Researcher: The target is a bacterial Trm112 family protein, and the binder is a 94-residue minibinder. How does the starting design sit?

Target: MPIKDELLKILCCPVSKETVRMMTKKELEQVNSHITDSSCILIEFRSVGGEIIDQKLEEGLITIDEKIIYQVRNNIPHMIPEQGIYVPIDFQFTQLEAT

Starting design: SLLDELEKLGDKYLDKLFDAYEKELKDKGKEDEKEELKKKAREDTRSQFYAIKAKLKSKEELKKAVKIVVKKVVKTLLKEVLGDDIDFDFDFDD

The predicted pose of the binder on its target:
């Protein structure tokens, strides 16, 4: 089950102080497709602490300005500052329009 | 520090929760896992304490925030260990 609104109201990004929200399923799929695709050389997700992110995210929280992601595993947000994940400046979440 | 205060409140509330569910752990033969579960719960709550809004400055607001975090973590852990049929409806009353 997703994280309840009660928890989201008391948490913020420990790096930027921005409000966080749950990532949508489509946002999560877009990020994970780049993480697991070894042929994707243009987009690199890297933690605040400098680690390259090479494992799929189960779920995530994202700042409302879409700059930093925090992993959610087993409904537990992991919000240690160094484990935040920078969204690369050249990465754009696709707004899926009906065709 | 704020983090130290949150951890002290967290430990207090974790103790209360695990004491309250000790019978359920015992009934499922999981009594010997209680301390390891508390250790994991402490780690999982601490990972969220960094993100508690700094604008929560009253002691009452901090207690409420810690209770939300701790209950969520313990509920997740206890359902994983004891099964989804456990009735997790706990109120700290302080």
């Amino acid at each position: 089950m997703p994280i309840k609104d009660e928890l989201l109201k008391i948490l913020c990004c420990p790096v930027s102080k921005e409000t966080v929200r749950m990532m949508t399923k489509k946002e999560l799929e877009q990020v994970n497709s780049h993480i697991t695709d070894s042929s994707c050389i243009l987009i690199e997700f890297r933690s605040v602490g400098g680690e390259i992110i090479d494992q799929k995210l189960e779920e995530g929280l994202i700042t409302i300005d879409e700059k930093i992601i925090y992993q959610v595993r087993n409904n537990i947000p992991h919000m240690i500052p160094e484990q935040g994940i920078y969204v690369p400046i050249d990465f754009q979440f696709t707004q899926l329009e009906a065709t | 520090s704020l983090l130290d205060e949150l951890e002290k409140l967290g430990d207090k509330y974790l103790d209360k929760l695990f004491d309250a569910y000790e019978k359920e752990l015992k009934d499922k033969g999981k009594e010997d896992e209680k301390e390891e579960l508390k250790k994991k719960a402490r780690e999982d709550t601490r990972s969220q304490f960094y993100a508690i809004k700094a604008k929560l400055k009253s002691k009452e607001e901090l207690k409420k925030a810690v209770k939300i975090v701790v209950k969520k973590v313990v509920k997740t852990l206890l359902k994983e260990v004891l099964g989804d049929d456990i009735d997790f409806d706990f109120d700290f009353d302080d």

Modeller: Every structure and binding outcome here is computed, and none is measured. The binder's second helix lies along the target's loop from I76 to I80, with backbone hydrogen bonds from binder S47 to target M79 and from binder A51 to target C12. Binder K53, in the following loop, meets target K9 through C12. From the third helix, I68 rests against the target's E6, L7 and I10.

Researcher: What does Q48N do in the second helix?

Modeller: It is expected to reduce affinity, so the start remains the incumbent. The shorter amide still touches target P77 and adds a hydrogen bond to its backbone, while binder T76 loses target N74. These small changes do not clearly explain the decline.

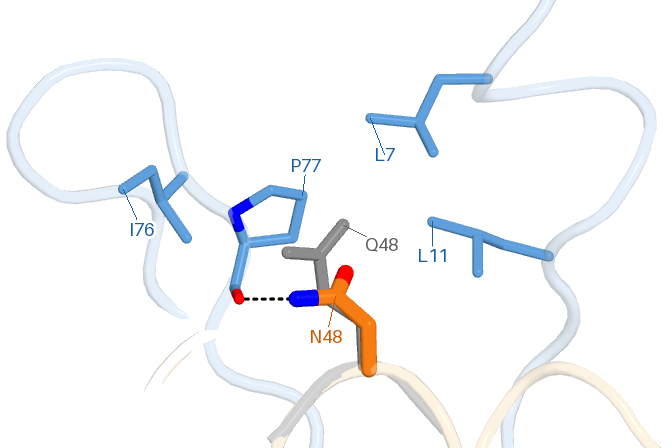
Q48N near target I76 and P77, with the old side chain gray, the new one orange and target residues blue. Throughout, dashed lines are the polar contacts of just the one model drawn; the text follows the consensus of the predictions, so the two can differ.

Researcher: And K72Y, in the third helix?

Modeller: Affinity is expected to rise, and this mutant becomes the incumbent. Lysine only grazed target K4 and I76. Tyrosine nestles against target M1, I3, L7, N75 and I76 and hydrogen-bonds to the N75 backbone. A broad ring with a polar tip seems to suit this largely nonpolar patch, outweighing contacts lost at binder A65, V73 and T76.

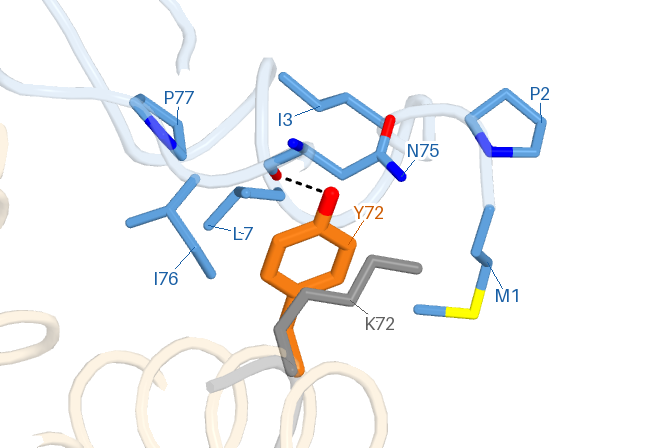
K72Y among target M1, I3, L7, N75 and I76.

Researcher: How does K53Y+A65V+V73L+E80R compare with that?

Modeller: A large drop in affinity is expected. V65, L73 and R80 make fuller contact with target I10, I76 and N74, respectively. However, Y53 loses the hydrogen bond to target K9, and binder S47 loses its bonds to target P77 and M79. The extra bulk may disturb the second helix's seating, though this mutant cannot single out a swap.

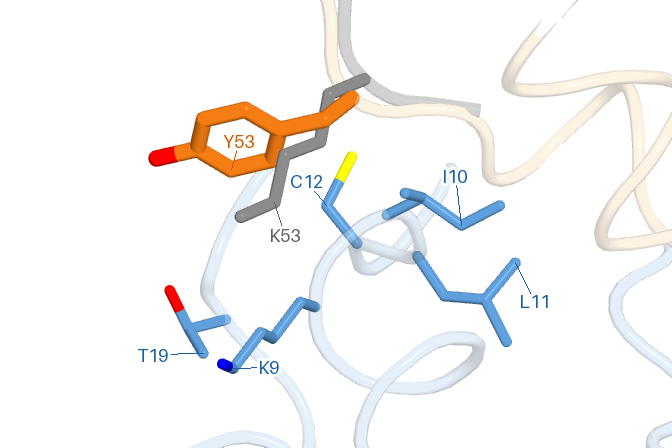
K53Y beside target K9 through C12.

Researcher: What about A51V+K53Q+Y72A+E80Q?

Modeller: This is expected to reduce affinity sharply, and no reliable bound arrangement emerges. Y72A removes the ring, while A51V puts a branched side chain where alanine fitted against target L11 and M79. Either could hurt, but their effects cannot be separated from the other swaps.

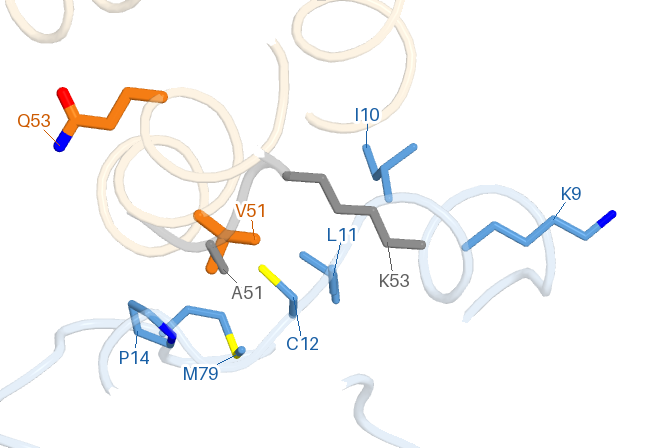
A51V+K53Q near target I10, L11, C12 and M79.

Researcher: And D44G+K59D+Y72N+K75E?

Modeller: Expected affinity falls. N72 keeps the hydrogen bond to target N75 but rests only against L7, suggesting that this bond cannot replace the ring. G44 also largely lets go of target I76, E75 gives up lysine's contact with target M1, and binder position 59 stays off the interface.

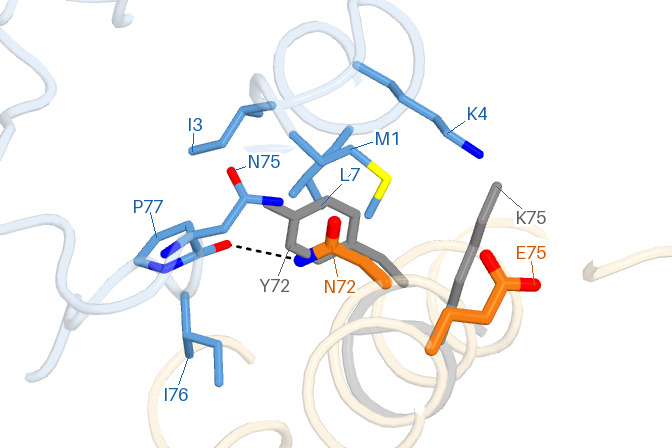
Y72N+K75E near target M1, K4, L7 and N75.

Researcher: What happens with I68N alone?

Modeller: That swap is expected to reduce affinity. Isoleucine covered target E6, L7 and I10, whereas asparagine merely brushes I10. This face of the target helix probably needs a nonpolar partner.

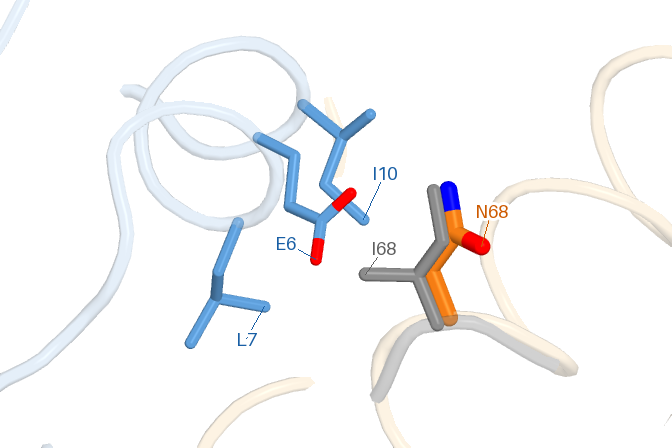
I68N opposite target E6, L7 and I10.

Researcher: And A51R?

Modeller: A steep loss of affinity is expected, with no dependable placement of the binder. Alanine sat against target L11 and M79 while its backbone bonded to C12. Such a close approach probably leaves no room for a long, charged side chain.

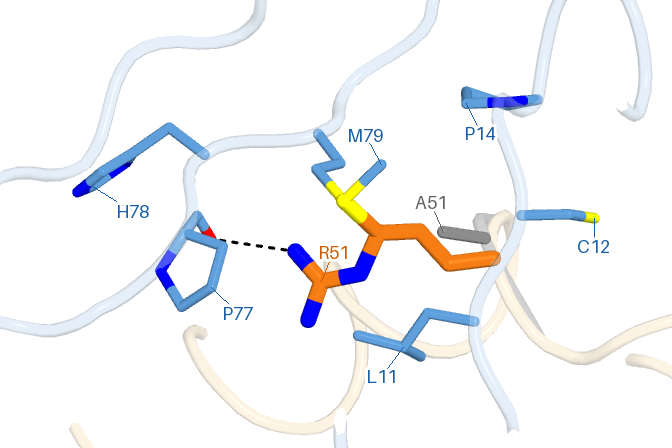
A51R near target L11, C12 and M79.

Researcher: How does Q48N+K53R+A65D+Y72K fare?

Modeller: Affinity is expected to decline. R53 trades the hydrogen bond to target K9 for bonds to L11 and T19, N48 bonds to target P77, and D65 meets target I10. Yet K72 touches only target I3. The new polar contacts apparently fail to compensate, although the ring's removal is not isolated here.

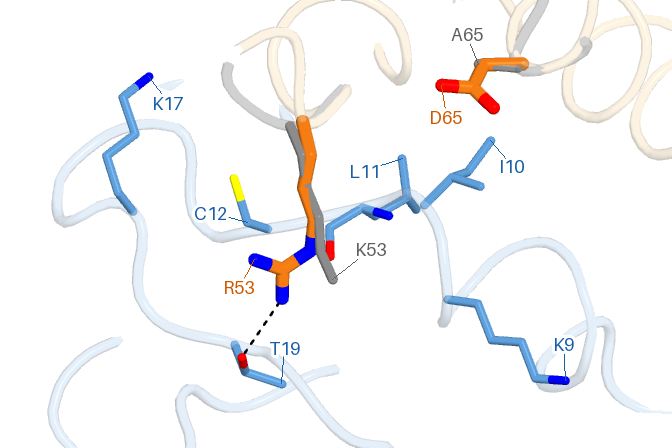
K53R+A65D near target I10, L11, C12 and T19.

Researcher: What about S47A+K53R+I68V+E80L?

Modeller: Affinity is expected to stay about level, and the incumbent stands. A47 loses target P77 and I80 but keeps the backbone bond to M79. R53 reaches target T19, V68 covers the same residues as isoleucine, and L80 gives up only a faint contact. Either these conservative changes at the interface are tolerated, or gains and losses cancel.

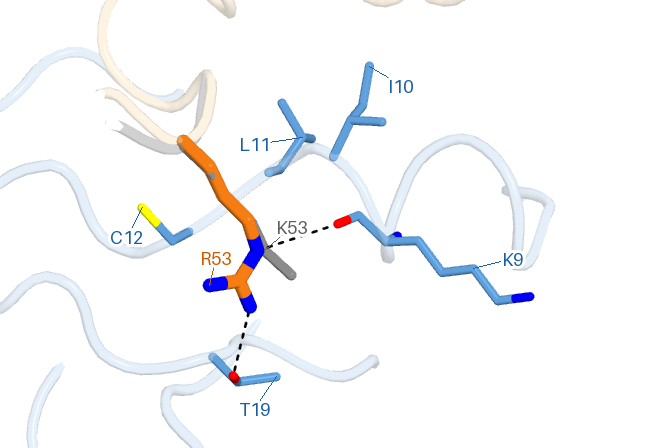
K53R near target K9 through C12 and T19.

Researcher: And V73L by itself?

Modeller: It is expected to reduce affinity greatly. Valine only skimmed target I76, and leucine presses against it, so the contacts do not explain the loss. Crowding is possible, and this swap may have contributed to the decline of the earlier mutant containing it.

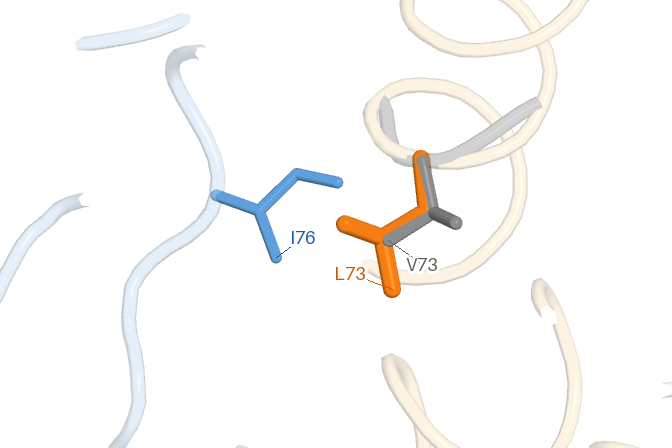
V73L next to target I76.

Researcher: What does Q48R do?

Modeller: Expected affinity plunges, and the prediction finds no convincing complex. Glutamine lay against target P77. Arginine's length and charge may be hard to accommodate beside that nonpolar stretch of loop.

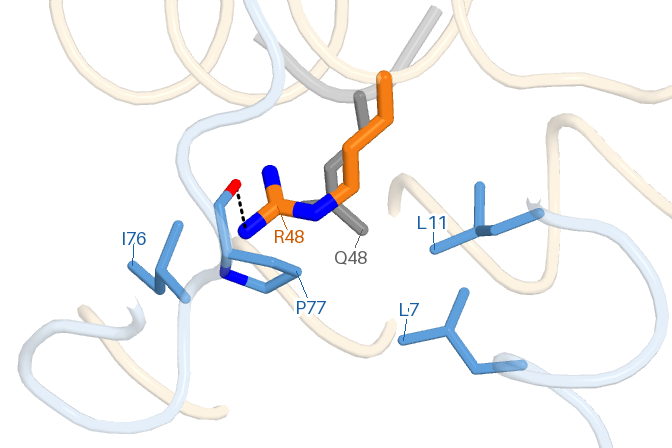
Q48R near target L11, I76 and P77.

Researcher: And K75E alone?

Modeller: No real change in affinity is expected, so it is not kept. Lysine touched target M1 but sat near the like-charged target K4. Glutamate removes that repulsion yet hardly reaches either residue, while binder Y72 gains a hydrogen bond to the M1 backbone. The effects may offset each other.

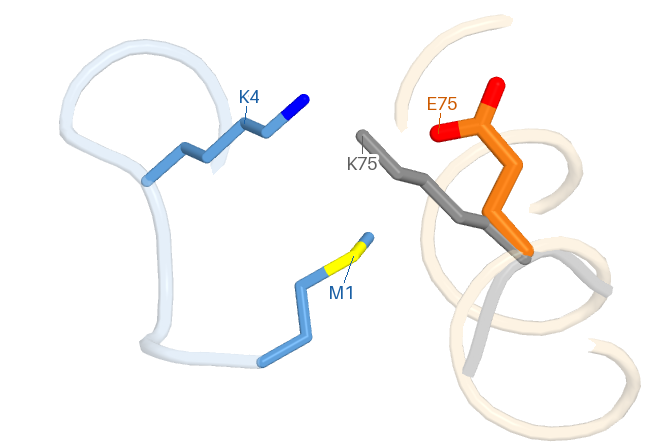
K75E near target M1 and K4.

Researcher: How about K53F+Y72I+K75R+E80S?

Modeller: This mutant is expected to reduce affinity. F53, R75 and S80 make no lasting target contact, although binder I52 and K55 take up target I10. I72 retains only target L7, and binder I68 loses that residue. Nonpolar character alone seems insufficient at position 72, with the other swaps clouding the comparison.

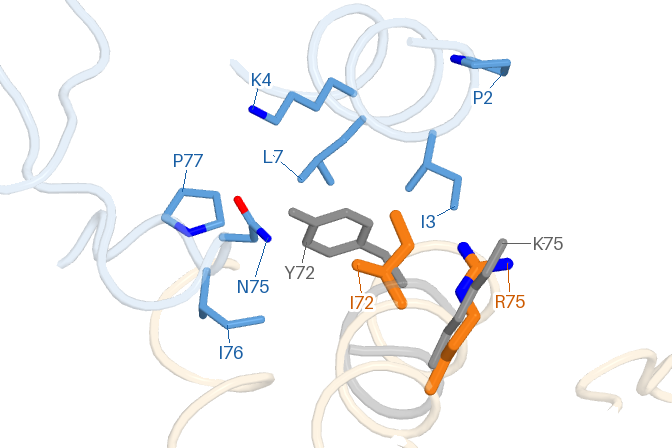
Y72I+K75R near target I3, K4, L7 and N75.

Researcher: And L14V+Q48N+K75E+T76V?

Modeller: The combination is expected to enhance affinity and becomes the incumbent. V76 extends threonine's contact with target I76 to M1 and N75, plausibly because a methyl suits that patch better than a hydroxyl. E75 now forms a salt bridge with target K4. N48 bonds to the target P77 backbone as binder S47 releases it, and V14 stays off the interface. Neither Q48N nor K75E helped alone, so the gain may come from the other swaps or from cooperation.

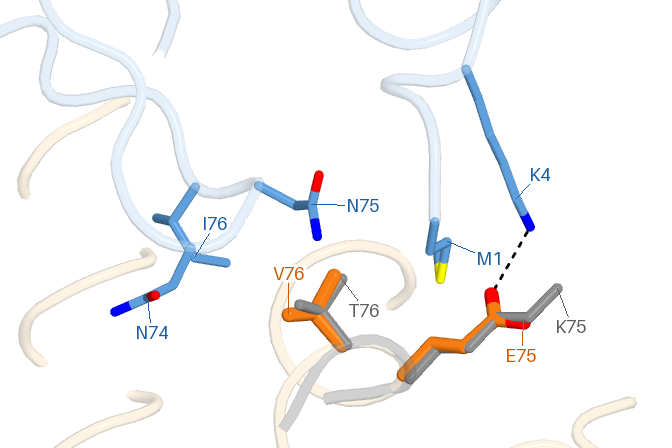
T76V+K75E near target M1, K4, N75 and I76.

Researcher: What does K53H do on that background?

Modeller: Affinity is expected to hold roughly steady, and the incumbent stays. Histidine gives up all of lysine's contacts with target K9 through C12. However, binder I52 moves against I10 and binder K55 bonds to the K9 backbone, so neighbours appear able to compensate.

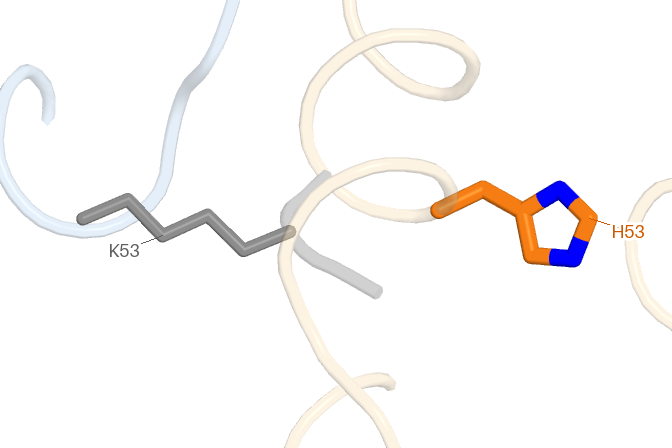
K53H, with the old binder laid onto the new pose and no target residue close enough to draw.

Researcher: And L56E+I68F+V73T+E80G?

Modeller: Lower affinity is expected. F68 covers target E6, L7 and I10 as isoleucine did, T73 still skims target I76, and E56 and G80 shed only marginal contacts. Binder K53 loses its side-on contact with target I10, and Y72 loses target K4. The larger ring might shift the fit, but no swap is isolated.

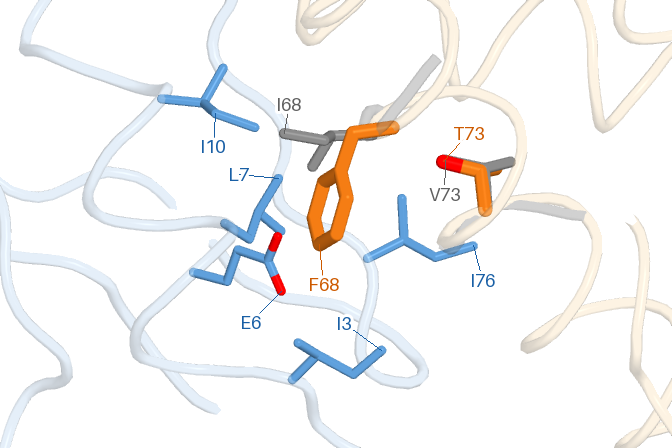
I68F+V73T near target E6, L7, I10 and I76.

Researcher: Which design comes out best overall?

Modeller: The one carrying L14V+Q48N+K72Y+K75E+T76V, which has a confidently predicted interface and is expected to bind more tightly than the start.

Final design: SLLDELEKLGDKYVDKLFDAYEKELKDKGKEDEKEELKKKAREDTRSNFYAIKAKLKSKEELKKAVKIVVKYVVEVLLKEVLGDDIDFDFDFDD

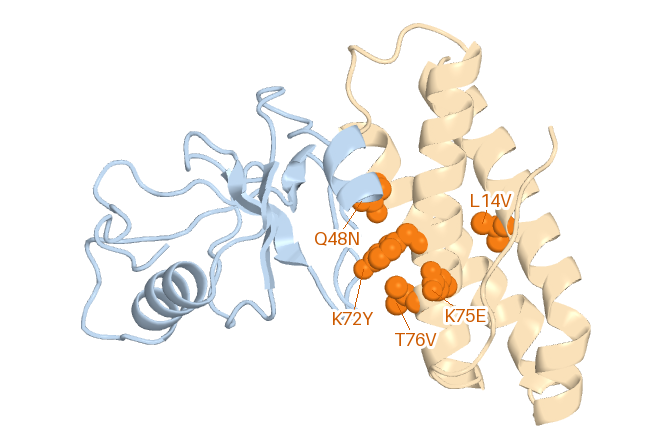
The final complex, with the target pale blue, the binder pale orange and side chains that differ from the start as orange spheres.

Researcher: So what does this target want from a binder?

Modeller: The predictions favor tyrosine at binder position 72, covering target M1, I3 and L7 and bonding to the N75 backbone. They favor a branched nonpolar residue at 68 and alanine at 51, with backbone bonds from 47 and 51 to target M79 and C12. Valine at 76, glutamate at 75 and asparagine at 48 are supported only as a group, together with V14. Position 53 appears more forgiving. The predictions argue against arginine at 48 or 51, asparagine at 68 and leucine at 73, and against assuming that an added contact improves the design.